Client: The target is a Streptomyces aldo/keto reductase, possibly just one domain of it: MSAQLAVGTYRCRDVAQSVAAALSAGVTWVDTAPNYAFGTAESSLRPLLGACPHVRVSTKVGFVPDSDRRAARAAGVLPYDHDRGHCLTRPYIAWQVARSRARLGRVPDLVFVHNPEHGRPDRTGPACCGC

The starting design is a 72-residue minibinder: DPDEVLLTVYAPSVKTLEEAAELAEAILAGLDWSPVDAREEDGTYRFRVIDKNGKPVGELAIVPGEPEPFRR

What does the site look like?

Consultant: Binder T8 and Y10 form backbone hydrogen bonds along target D109, V111 and V113, pairing strand with strand. A binder helix lays A26, I27 and L31 across a largely hydrophobic surface that includes target I93, V97 and V107. All structures and outcomes here are computed predictions, not measurements. Each variant is compared with the best design so far, the reference.

Client: What does E25K do?

Consultant: It is predicted to weaken binding. Binder E25 forms a salt bridge with target R90, and the lysine variant has no reliable pose. Replacing an attraction with two neighbouring positive charges is the likely cause.

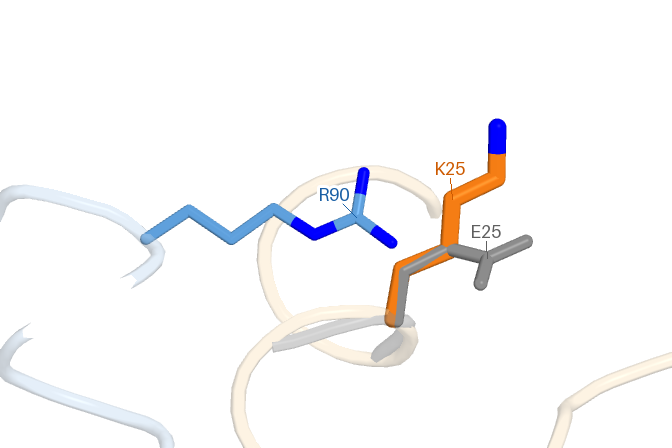
Binder E25K beside target R90, with the old side chain gray, the new one orange and target residues blue. Here and below, any dashes link polar atoms that lie close in one sampled model; the text follows the consensus of the predictions, so the two can differ.

Client: And E25Q, L31E and R71W together?

Consultant: They are expected to reduce affinity sharply, and the binder's placement becomes uncertain. Glutamine removes the charge facing target R90, while glutamate replaces a leucine lying against target V97, R101 and V107. Either could be costly. Binder R71 has no consistent contact to lose.

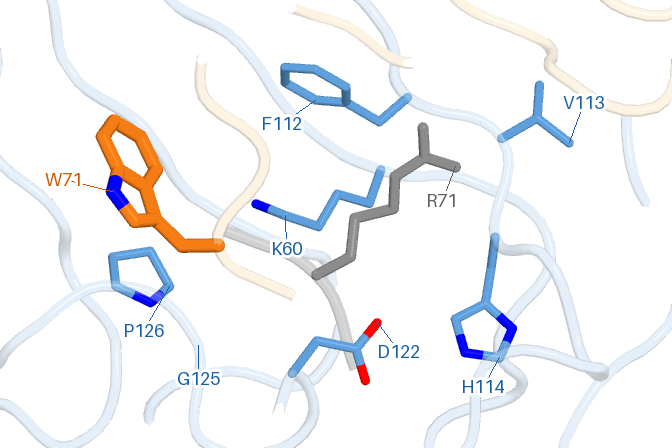
R71W overlaid on the reference pose, near target F112, H114 and P126.

Client: How about S13A with R72Q?

Consultant: This pair is predicted to be beneficial and becomes the reference. Binder residue 13 only grazes target N115 before and after, while Q72 brushes target A6, where arginine has no stable contact. Such faint contacts do not explain the gain or show which edit matters.

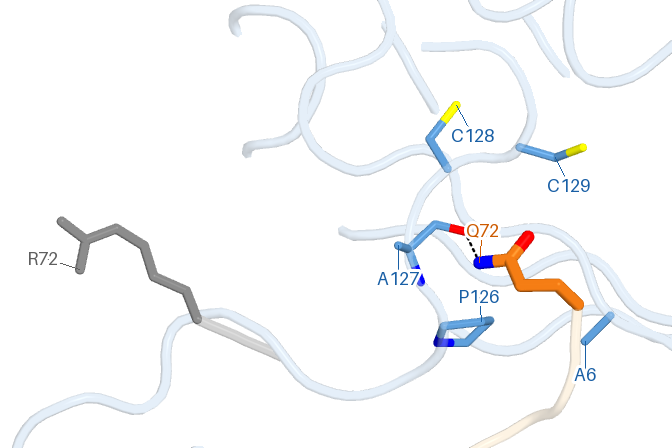
R72Q near target A6 and P126, with the old binder overlaid on the new pose.

Client: What happens with L7F, L31A and F70L?

Consultant: The variant underperforms badly in silico, with no dependable pose. In the reference, binder L7 rests on target D109 through V111, and binder F70 on a patch including target W29, F112 and P126. Shrinking binder residues 31 and 70 may leave gaps, while F7 may crowd the strand.

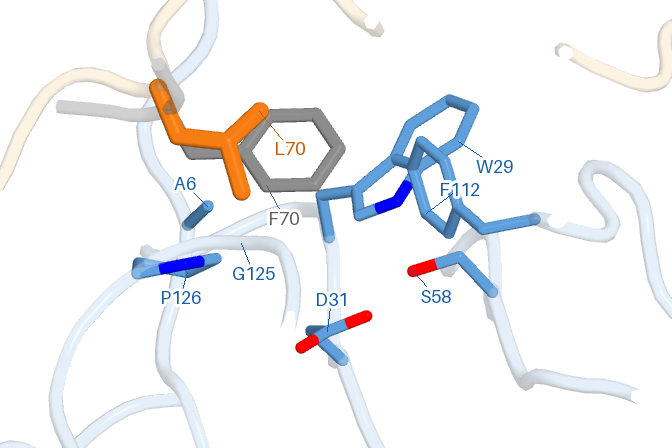
F70L overlaid on the reference pose, near target W29, F112 and P126.

Client: What about L6F, V9L and I27L?

Consultant: These are predicted to impair binding severely. Binder L6 and V9 only skim the target, while I27 sits against target V97. No convincing pose emerges although all three stay hydrophobic, which suggests that shape matters too.

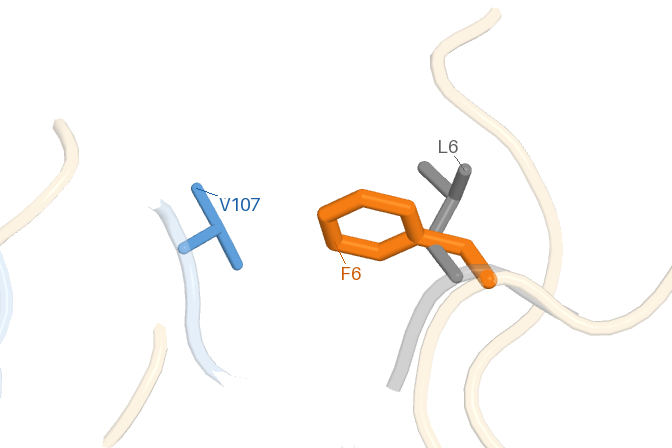
L6F overlaid on the reference pose, near target V107.

Client: And L31Q with R71Y?

Consultant: A large loss of affinity is expected, and the pose is unresolved. Since binder R71 has no lasting contact, the likelier cause is polar glutamine replacing leucine against target V97 and V107, though neither edit is isolated.

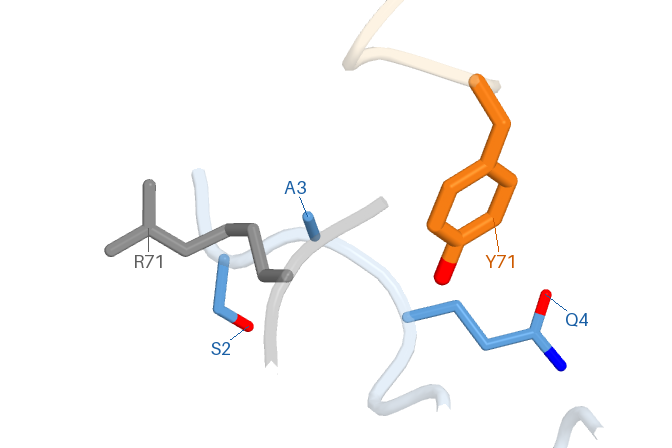
R71Y overlaid on the reference pose, near target S2, A3 and Q4.

Client: How do L7F, L31I and E66Y fare?

Consultant: They are predicted to be strongly deleterious, leaving no trustworthy pose. Binder E66 only brushes target N115 and H118, whereas L7 and L31 are well packed. A larger ring or different branching could disturb that packing, but the effects cannot be separated.

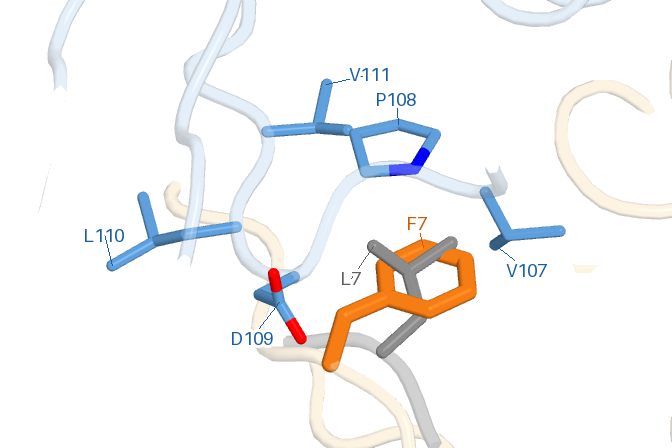
L7F beside target D109, L110 and V111.

Client: What of L6Y, G30I and Q72M?

Consultant: Predicted binding is much weaker, with no settled placement. All three binder positions make only light contact in the reference. However, G30 faces target A94, V97 and A98, where an isoleucine may not fit.

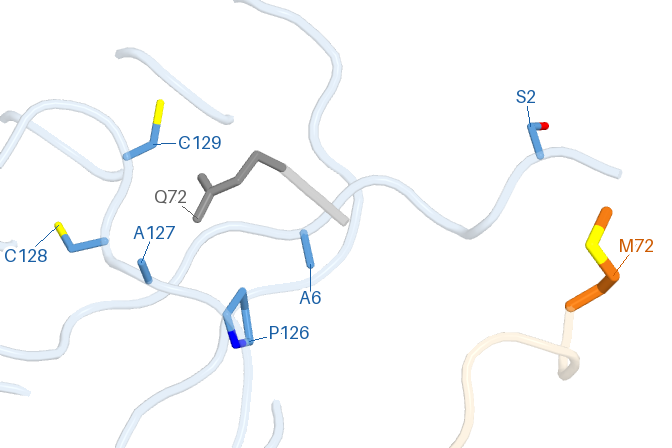
Q72M overlaid on the reference pose, near target A6 and P126.

Client: And Y10F, L31Q and R71F?

Consultant: This set underperforms heavily in silico and cannot be placed reliably. Binder Y10 lies on target L110 and F112, and phenylalanine could in principle keep both that packing and the backbone hydrogen bonds. Suspicion falls again on L31Q, without clearing the other edits.

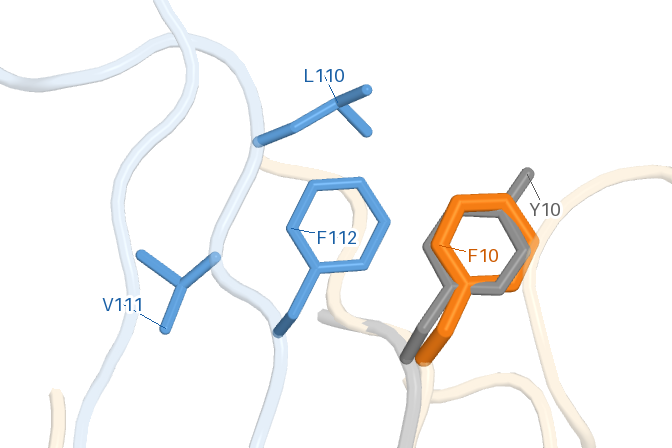
Y10F overlaid on the reference pose, near target L110, V111 and F112.

Client: What do V9Y and A13S do?

Consultant: They are expected to reduce affinity. Binder Y9 settles against target L110 and V111, where valine makes only light contact with the strand. But binder L7 loses those same partners, and binder L23 loses target V113, so the ring may displace its neighbours. Binder residue 13 also loses its faint contact with target N115.

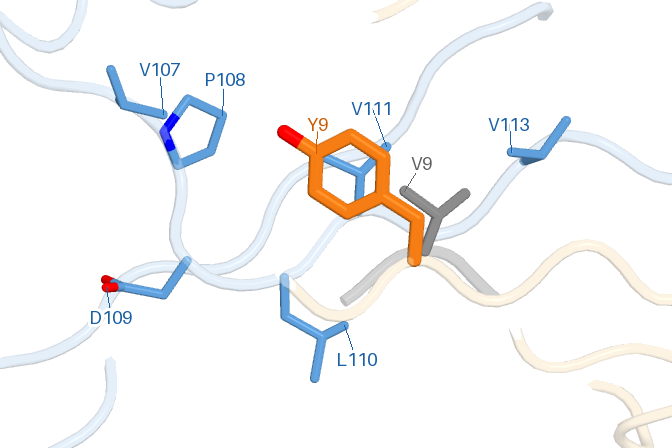
V9Y beside target L110, V111 and V113.

Client: What about G30F alone?

Consultant: It is predicted to weaken binding greatly. Glycine lies close to target A94, V97 and A98, and phenylalanine yields no credible pose. The two helices probably approach too closely to admit a bulky side chain.

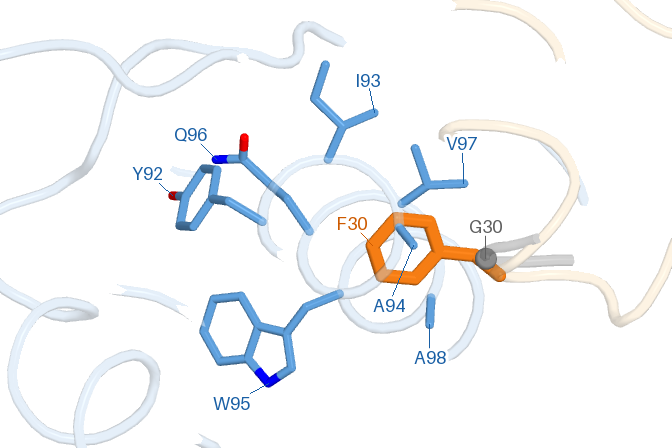
G30F overlaid on the reference pose, near target A94, V97 and A98.

Client: And L23R, A26Q and I27G?

Consultant: The combination is predicted to be highly deleterious, and its pose is uncertain. In the reference, binder L23 meets target V113, A26 meets target R90 and I93, and I27 meets target V97. Two polar replacements and a deleted side chain plausibly dismantle this hydrophobic face.

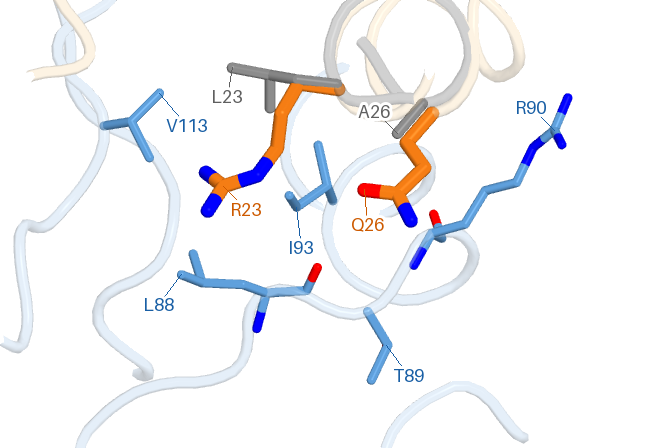
L23R and A26Q overlaid on the reference pose, near target R90, I93 and V113.

Client: What about I27V alone?

Consultant: It is expected to enhance affinity greatly and becomes the reference. Valine keeps the contact with target V97 using one less carbon, while binder P12 loses its packing against target N115. The smaller side chain may let the helices seat better, though the contacts alone do not explain the gain.

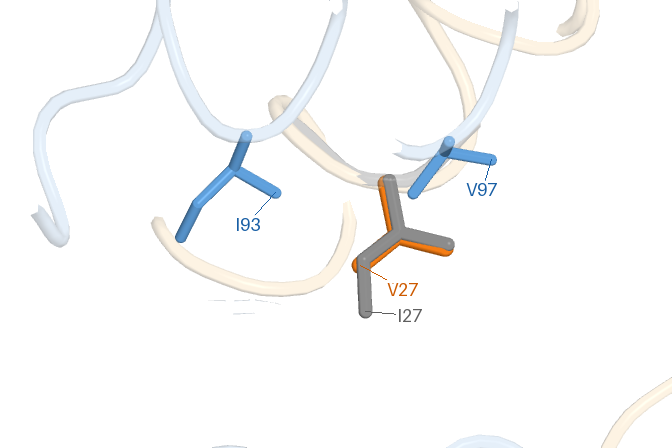
I27V beside target I93 and V97.

Client: How do V9E, A26I and F70D fare?

Consultant: They are predicted to impair binding markedly, with no clear pose. Binder V9 lies near target V111 and V113, and F70 now rests on target A6 and W29. Both are probably poor surroundings for a carboxylate, and I26 may also crowd target R90 and I93.

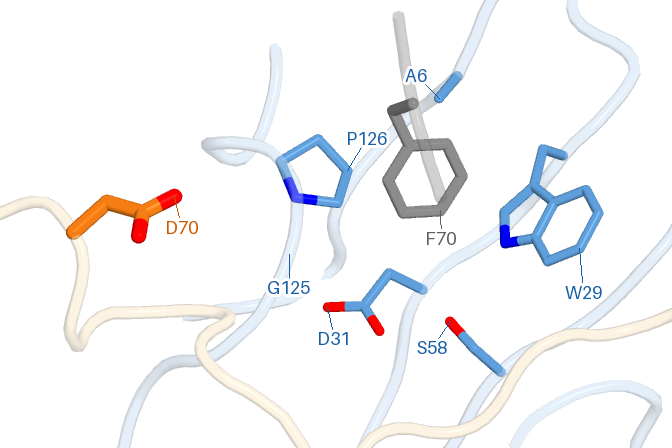
F70D overlaid on the reference pose, near target A6, W29 and D31.

Client: And L31W?

Consultant: It underperforms by a wide margin in silico. Tryptophan keeps leucine's contacts with target V97, R101 and V107, reaches target P108, and hydrogen bonds to the backbone of target V97. These added contacts do not explain the loss, although the large ring may strain the fit.

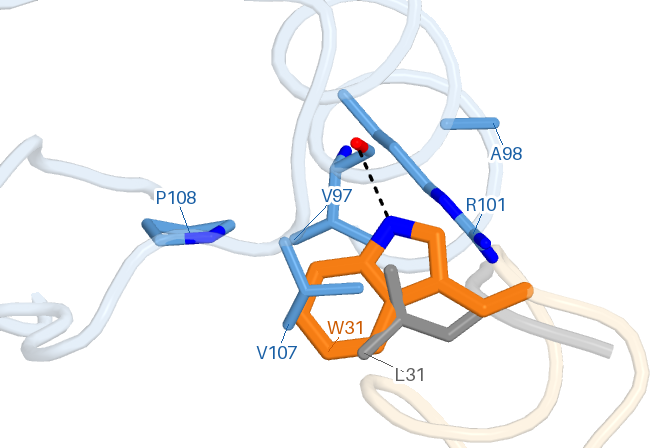
L31W beside target V97, R101, V107 and P108.

Client: What happens with A13S and G30D?

Consultant: Expected affinity falls steeply, and no pose is well supported. Binder A13 only grazes target N115. Aspartate adds bulk and charge beside the target helix, so G30D is the likelier cause, consistent with the other edits at that position.

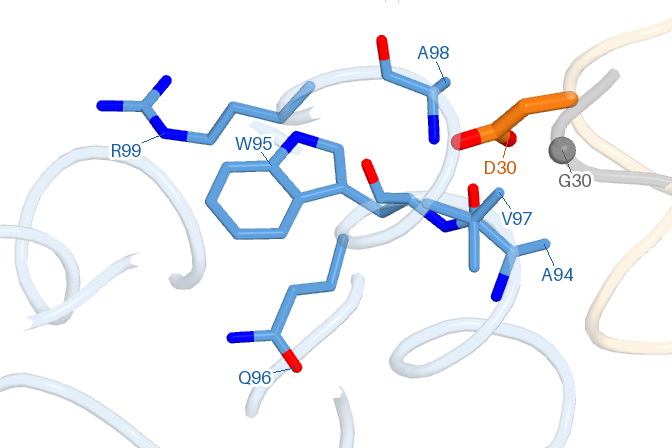
G30D overlaid on the reference pose, near target A94, V97 and A98.

Client: What about L6K, L7I and A11S?

Consultant: Together they are predicted to improve binding, giving a new reference. Binder K6 brushes target D109, perhaps with some charge attraction. Residue 7 shifts from target L110 and V111 to V107, and S11 keeps alanine's contact with target V113. Binder P12 regains target N115, while binder T8 loses its packing against target L110. No single edit can take the credit.

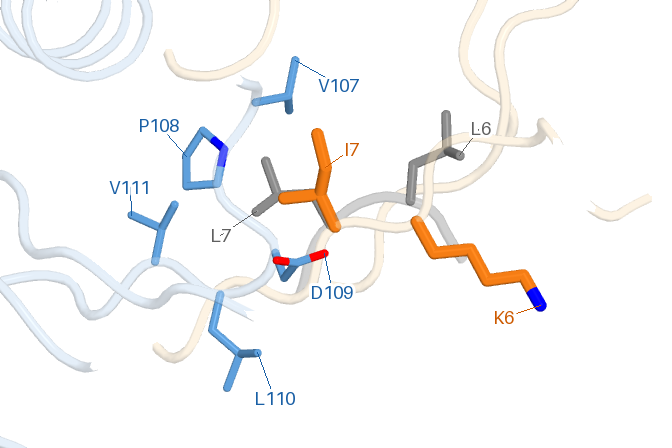
L7I and L6K beside target V107, D109 and L110.

Client: And P12S, V27T and E66Q?

Consultant: This variant is predicted to be deleterious. Binder S12 and T27 only skim target N115 and V97, respectively, where proline and valine sit snugly. Q66 trades glutamate's hydrogen bond with target H118 for one to the backbone of target V113. Looser packing or that exchange could account for the loss.

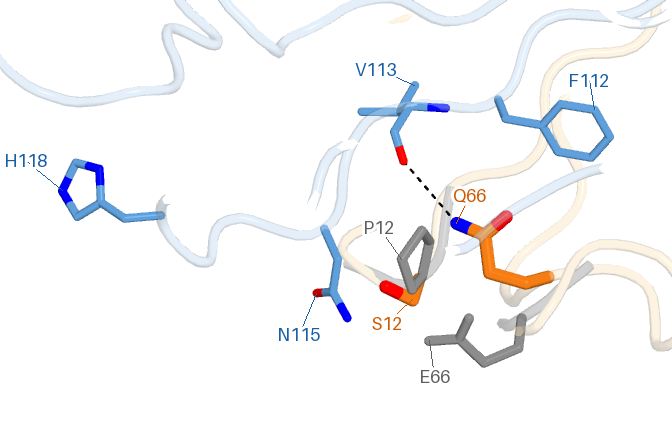
E66Q and P12S beside target V113, N115 and H118.

Client: Which design is best overall?

Consultant: The one carrying L6K, L7I, A11S, S13A, I27V and R72Q. It far outperforms the starting design in silico and has a confidently predicted interface.

Its sequence is: DPDEVKITVYSPAVKTLEEAAELAEAVLAGLDWSPVDAREEDGTYRFRVIDKNGKPVGELAIVPGEPEPFRQ

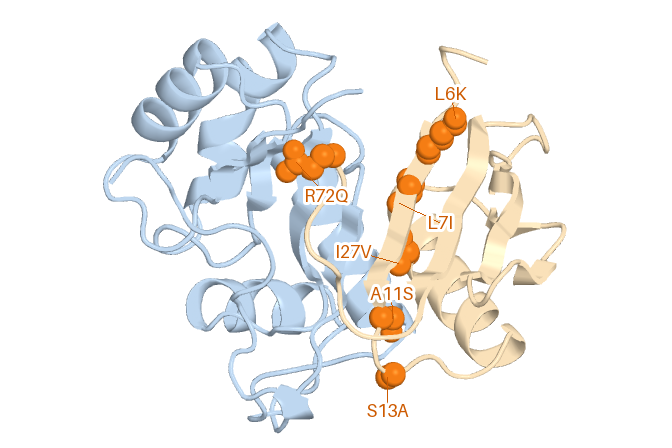
The final complex, with the target pale blue, the binder pale orange and side chains that differ from the start as orange spheres.

Client: So what does this target want from a binder?

Consultant: The predictions favor a paired strand beside a closely fitting helix. On the strand, binder T8 and Y10 supply backbone hydrogen bonds, with the Y10 ring over target L110 and F112 and aliphatic I7 and V9 against target V107 and V111.

On the helix, they favor an acidic residue at 25 facing target R90, valine at 27, glycine at 30 and leucine at 31, each supported by a single-edit comparison. Hydrophobic L23 and small A26 complete that face. In the binder's loops, W33 covers target V107, P12 meets target N115, E66 bonds to target H118, and P67 and F70 lie against target F112, though their individual contributions are not isolated.

The predictions argue against positive charge at binder position 25 and bulk at 30 or 31. Less directly, they disfavor aromatic rings at 7 and 9 and polar replacements on the helix's hydrophobic face. A close fit appears to matter more here than extra contacts.